User: The target is D,D-heptose 1,7-bisphosphate phosphatase from Hyphomicrobiales.

Target sequence: MSATDYAGGPALFLDRDGVVVEESHYLGRAEDVVMIPGVAEAIAEVNRLHIAVVLVTNQAGIARGYYDWSGFAAVQTEISRHLAASGARLDAVFACAYHGEGHEPYRISGHAWRKPGAGMLVAAADMLGIDLRASCLIGDTVTDLQAGRRAGLGRVTLVTTGHGALHLKEHGAALATWPEATVRADAAVAIGEWLAGR

Starting nanobody, numbered sequentially: QVQLQESGGGLVQAGGSLRLSCKASGITSSELFMTWYRQAPGKERELVALINSPGNTLTVDSVKGRFTISRDNVQNTVYLEMNNLKPEDTAVYYCNADREGELHEYWGQGTQVTVSS

Computed backbone of the complex, before any changes:
Amino acid sequence: MSATDYAGGPALFLDRDGVVVEESHYLGRAEDVVMIPGVAEAIAEVNRLHIAVVLVTNQAGIARGYYDWSGFAAVQTEISRHLAASGARLDAVFACAYHGEGHEPYRISGHAWRKPGAGMLVAAADMLGIDLRASCLIGDTVTDLQAGRRAGLGRVTLVTTGHGALHLKEHGAALATWPEATVRADAAVAIGEWLAGR
Amino acid sequence: QVQLQESGGGLVQAGGSLRLSCKASGITSSELFMTWYRQAPGKERELVALINSPGNTLTVDSVKGRFTISRDNVQNTVYLEMNNLKPEDTAVYYCNADREGELHEYWGQGTQVTVSS
Repeated sequence: MSATDYAGGPALFLDRDGVVVEESHYLGRAEDVVMIPGVAEAIAEVNRLHIAVVLVTNQAGIARGYYDWSGFAAVQTEISRHLAASGARLDAVFACAYHGEGHEPYRISGHAWRKPGAGMLVAAADMLGIDLRASCLIGDTVTDLQAGRRAGLGRVTLVTTGHGALHLKEHGAALATWPEATVRADAAVAIGEWLAGR
Repeated sequence: QVQLQESGGGLVQAGGSLRLSCKASGITSSELFMTWYRQAPGKERELVALINSPGNTLTVDSVKGRFTISRDNVQNTVYLEMNNLKPEDTAVYYCNADREGELHEYWGQGTQVTVSS
């Protein structure tokens, strides 16, 4: 991966759980990976347009000791296998293992990378030369969308997969006040509509 | 009623320093996610730095090493210490606050920083 390959261009930022894969509450084993239908094909389309696809994920399960980095890597390998079957790839993966209610050495409250902080998005932009204003984040929680808004992304989309239906019910009126915010059924729909409106 | 009041802007020569302040009232700043943005003439507003409730900070690359965000809980104030200022730092600087997981935001009115060469 080279920073100059994407310099000055947009990125698609994706949450993992509830967006790319079904939410399974502390996903730590490859055999538990279930891809959300249509997302791999949508990611392949983004790849063909030379738009960086960046995963940004809070991984509190590591902090809580439910799985470790090798469990995370096994899950990511399985996701990559599914994506490759559709001709898709992730260009970068950022994960935050820290959580204030975790075990040492991961017990850090409010780590700069942990969403709704913007740290993973800023780090991706620095590494790849991304124009965050031209970029989109797709998440299933309002904390995902807060991270994108703080980073100054031009679009943040709540999907109703994973935790999204509940977050829409609880926060939809407030979210509607954000001109960059949209709501879509799933990430495949969200990606297609973002690409069409570019 | 929550209010954010920026101060400390002004005209400064390149290489100089300024300290911006964002004083919160009606809310305790140590419970907030506080963010500095800036908007240069003809450009869109952009992130500069943030500090969260526990006090962890993030600063964007273009100002890293030159700008420092901090919080004084006694004064209920967030600061942006700006050193080695450059003409490209000329902008209106805005203070923003929200709580994690709550979508309501508070904005200050902005303070002008002008860096002459």

Expert: Every structure and outcome here reflects a computer prediction of the interface, not an experiment.

User: The first trial is L103Q. The binder's L103, in CDR3, packs against target V142, Q146, A174, L175 and W178. Do you estimate that this strengthens, weakens or preserves binding?

Expert: It weakens it greatly, by this estimate. No reliable pose emerges, probably because polar glutamine suits this mostly hydrophobic patch poorly. The starting design remains the incumbent, the best so far.

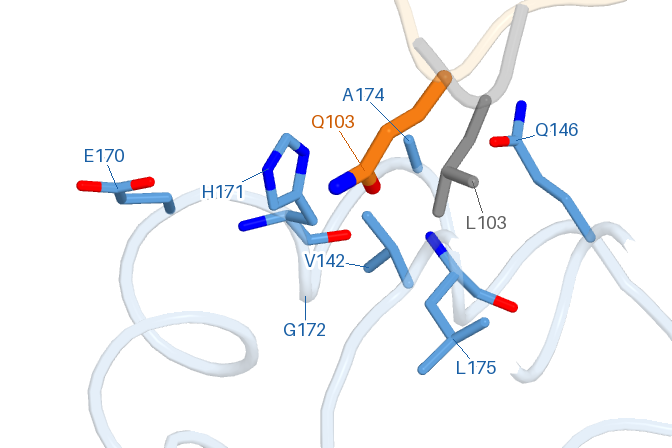
L103Q laid onto the earlier pose near target V142, Q146 and L175, with the old side chain gray, the new one orange and target residues blue. In every panel, a dashed line is a polar contact in that particular model; the description keeps to bonds found in a majority of the models.

User: G101, also in CDR3, hydrogen-bonds to target Q146 through its backbone. Is binding preserved with G101S?

Expert: No, predicted binding is sharply reduced. The bond survives, so the contacts don't explain the loss. The loop may need glycine's conformational freedom.

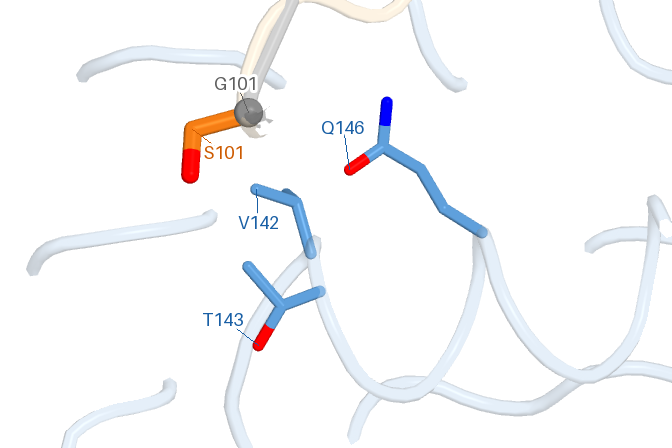
G101S with target V142, T143 and Q146.

User: F33, in CDR1, rests against target P116, G117 and R150, while T57, in CDR2, grazes target A112. Is F33N with T57Y better, worse or the same?

Expert: About the same in the prediction, so neither is kept. N33 holds only R150, and Y57 still just brushes A112. Binder P54 loses target S109, and L58 loses A118 and G119. Meanwhile, binder Y37 gains a hydrogen bond to the R150 backbone and L47 meets target A151, which may compensate.

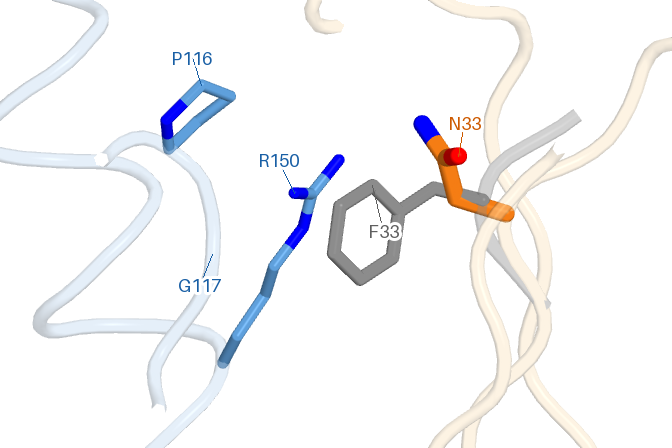
F33N with target P116, G117 and R150.

User: How should F33G, which removes that same ring, rank against the incumbent?

Expert: Far below it in predicted binding. Glycine loses P116 and G117 and scarcely reaches R150. Since asparagine was tolerated in its pair, position 33 may mainly need enough side chain to lean on R150.

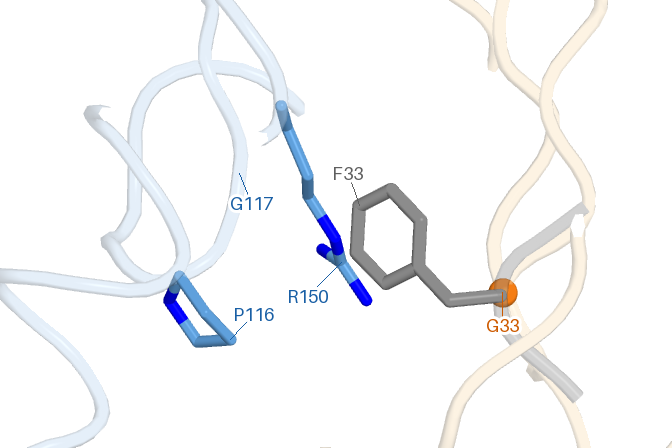
F33G with target P116, G117 and R150.

User: Would F33Y with E102S be expected to raise or lower binding? Besides F33's packing, this involves CDR3's E102, whose backbone bonds to target Q146.

Expert: Neither; binding would likely stay about level, and the incumbent stands. Y33 keeps P116 and R150, though not G117, and S102 keeps the bond. Preserving the ring and the backbone contact plausibly accounts for the tie.

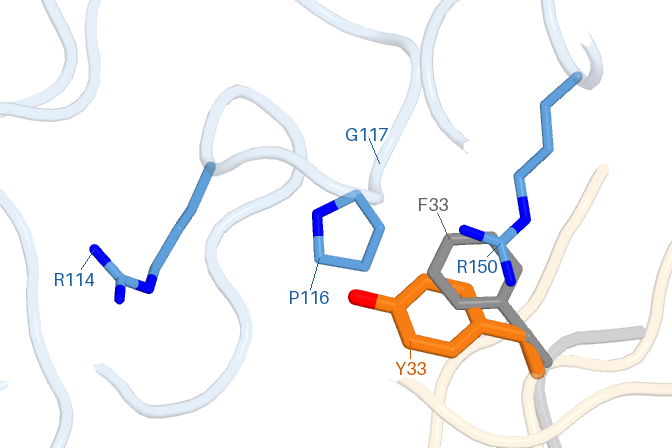
F33Y with target R114, P116, G117 and R150.

User: N56, in CDR2, hydrogen-bonds to the backbone of target S109 and G110 and lies against G110. Can N56Y out-bind the incumbent?

Expert: No, it is predicted to fall far short. Tyrosine spreads over target I108, G110, H111 and A112 but forms neither bond, and binder E44 stops packing against target R133. Broader contact apparently cannot replace a small amide paired with exposed backbone.

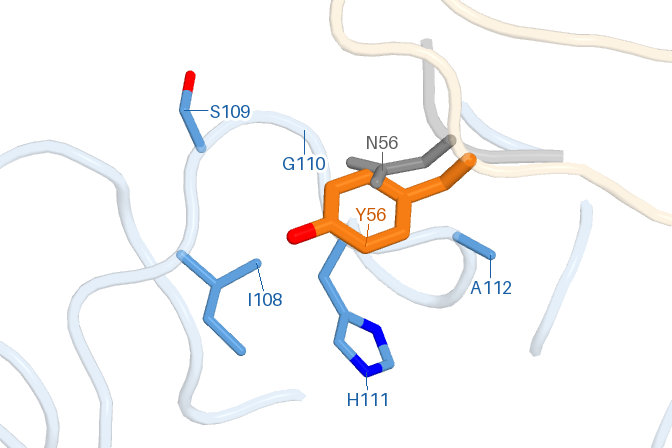
N56Y with target I108 through A112.

User: P54, in CDR2, sits against target S109. What is your estimate for P54L?

Expert: Much weaker binding, by this estimate. Leucine still touches S109, while binder F33 loses target G117. That hardly explains so large a drop, though a bulkier residue might crowd this loop.

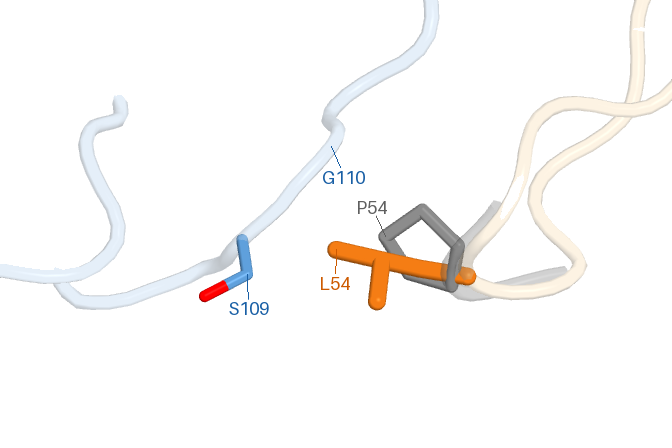
P54L with target S109 and G110.

User: In CDR3, R99's backbone bonds to target Q146, and E105 packs against target R149 and forms a salt bridge with it. Does binding survive R99Y with E105N?

Expert: No, it drops steeply in the prediction, with no dependable pose. Neutral asparagine cannot make that salt bridge, a plausible cause, but either mutation could be responsible.

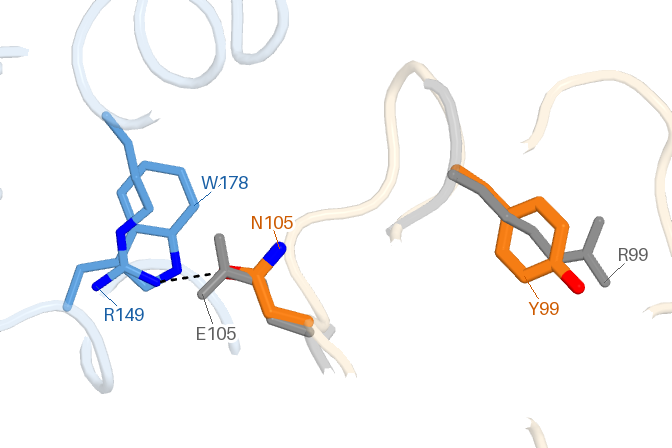
R99Y and E105N with target R149 and W178.

User: Is E105P, replacing that R149 partner alone, better, worse or the same?

Expert: Much worse, as modelled, and again the binder cannot be placed with confidence. Proline removes the charge and also restricts the backbone, so this suggests the salt bridge matters without proving it.

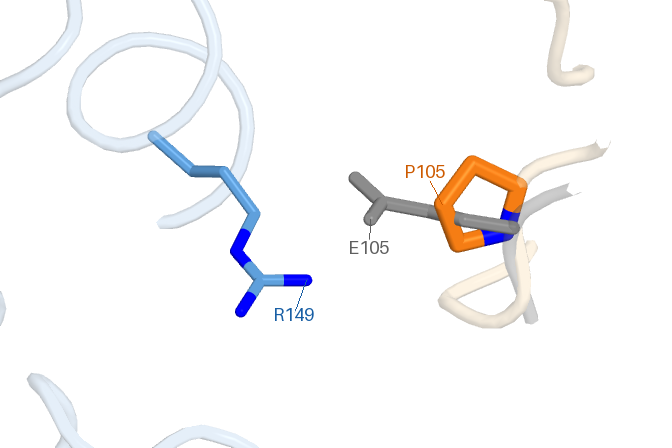
E105P with target R149.

User: L58, in CDR2, nestles against target A118, G119 and V122. Where does L58F rank when combined with G101S, at the glycine that bonds to Q146?

Expert: Far below the incumbent in predicted binding, with no trustworthy pose. G101S was already very costly alone, so this says little about phenylalanine at 58.

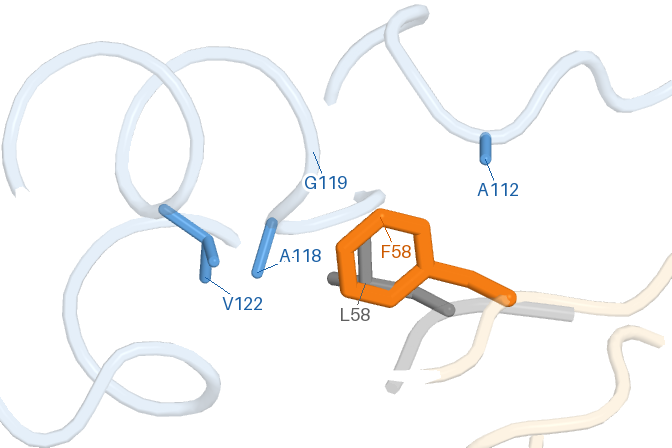
L58F with target A112, A118, G119 and V122.

User: E100, in CDR3, packs against target P116. Would E100S raise or lower binding?

Expert: Lower it, most likely, and by a lot. The prediction settles on no clear pose. Serine gives up both length and negative charge, and either might matter with target R150 nearby.

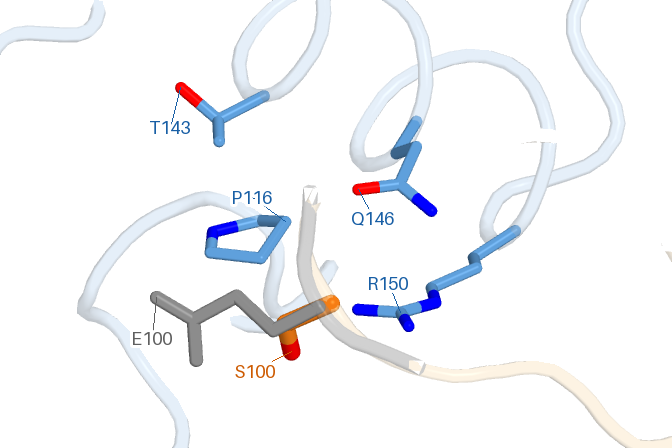
E100S with target P116, T143, Q146 and R150.

User: Can E102V, at the glutamate whose backbone bonds to target Q146, out-bind the incumbent?

Expert: Yes, it is predicted to, and it becomes the incumbent. The bond is unchanged, so the contacts offer no explanation. Serine also removed the charge yet only tied, alongside F33Y, so perhaps valine's branched side chain steadies the loop.

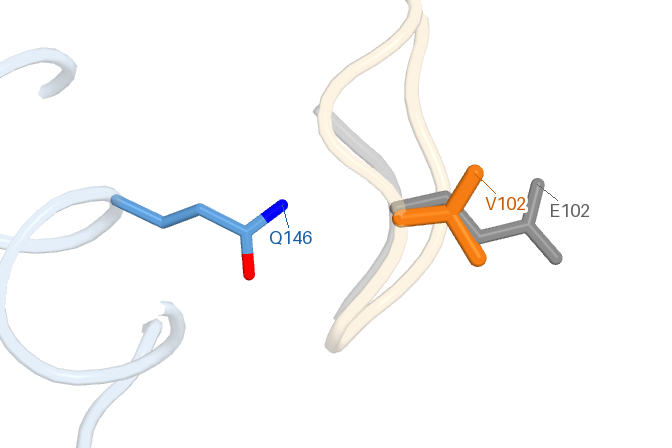
E102V with target Q146.

User: N52, in CDR2, hydrogen-bonds to the backbone of target G110. Does adding N52T strengthen, weaken or preserve binding?

Expert: It strengthens it, by this estimate, and is carried forward with E102V. Threonine keeps the bond and also packs against G110. Binder P54 now reaches G110, N56 reaches target H111, and T35 hydrogen-bonds to target R150, although L58 loses A118. The compact side chain seems to let CDR2 settle closer.

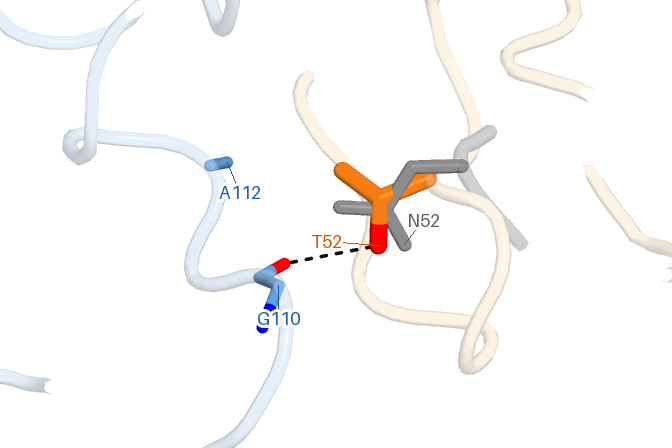
N52T with target G110 and A112.

User: In this incumbent, E100 touches target P116 and T143. Is binding preserved with E100Q?

Expert: No, predicted binding is greatly reduced, so E100 stays. Glutamine keeps P116 but loses T143, and binder T35's bond to R150 disappears, though L58 regains A118. Glutamine is nearly glutamate's size, so this and the serine result point to the negative charge being important.

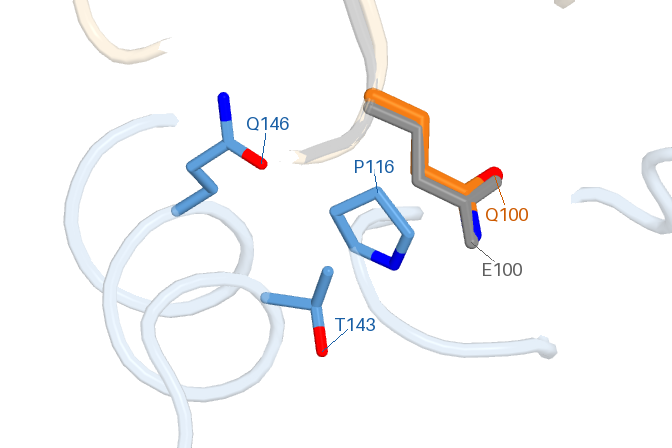
E100Q with target P116, T143 and Q146.

User: F33 still contacts target P116, G117 and R150, and P54 contacts target S109 and G110. Is F33Y with P54G better, worse or the same?

Expert: Better, according to the prediction, and both are kept. Y33 lies against P116 and R150, G54 only skims S109 and G110, and binder L58 recovers target A118. A smaller residue at 54 may ease the fit, consistent with leucine's poor showing, but neither mutation was tried alone, so the credit cannot be divided.

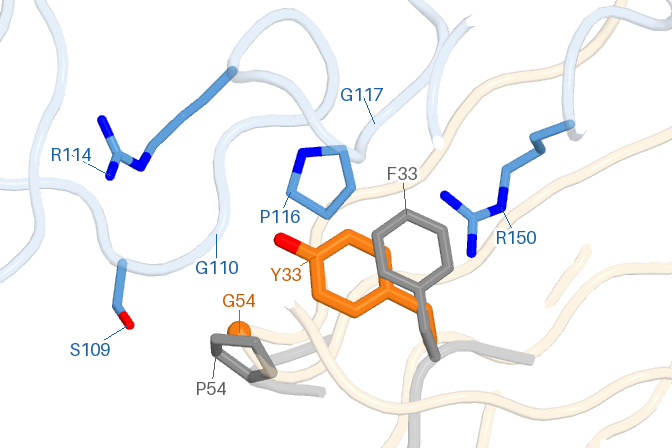
F33Y and P54G with target S109, G110, P116 and R150.

User: Which design is best overall, and what does this target want from a binder?

Expert: The best carries F33Y, N52T, P54G and E102V. Its predicted binding is far better than the start's, with a confidently modelled interface.

Final sequence: QVQLQESGGGLVQAGGSLRLSCKASGITSSELYMTWYRQAPGKERELVALITSGGNTLTVDSVKGRFTISRDNVQNTVYLEMNNLKPEDTAVYYCNADREGVLHEYWGQGTQVTVSS

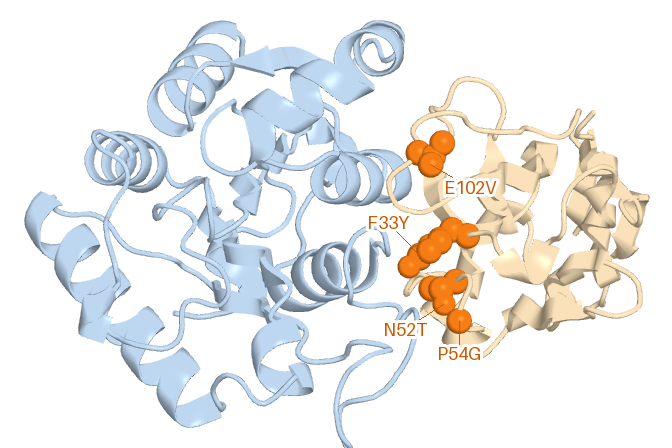
The final complex, with the target pale blue, the binder pale orange and side chains that differ from the start as orange spheres.

The predictions favor a CDR3 with hydrophobic leucine at 103, against the target patch of V142, A174, L175 and W178, and backbone bonds from 99, 101 and 102 to target Q146. Glycine is preferred at 101 and valine at 102. They also favor acidic side chains: E100 against target P116 and T143, and E105 paired with target R149. Binder D98 pairs with target R150 too, but was never varied.

In CDR1, position 33 appears to need a side chain that reaches R150, tyrosine in the best design. In CDR2, the predictions favor small polar T52 and N56 bonding to the target backbone at S109 and G110, with little bulk at 54. L58 covers target A118, G119 and V122, though it was never changed alone.

They argue against glutamine at 103, serine at 101, neutral replacements at 100 or 105, glycine at 33, and large side chains at 54 or 56.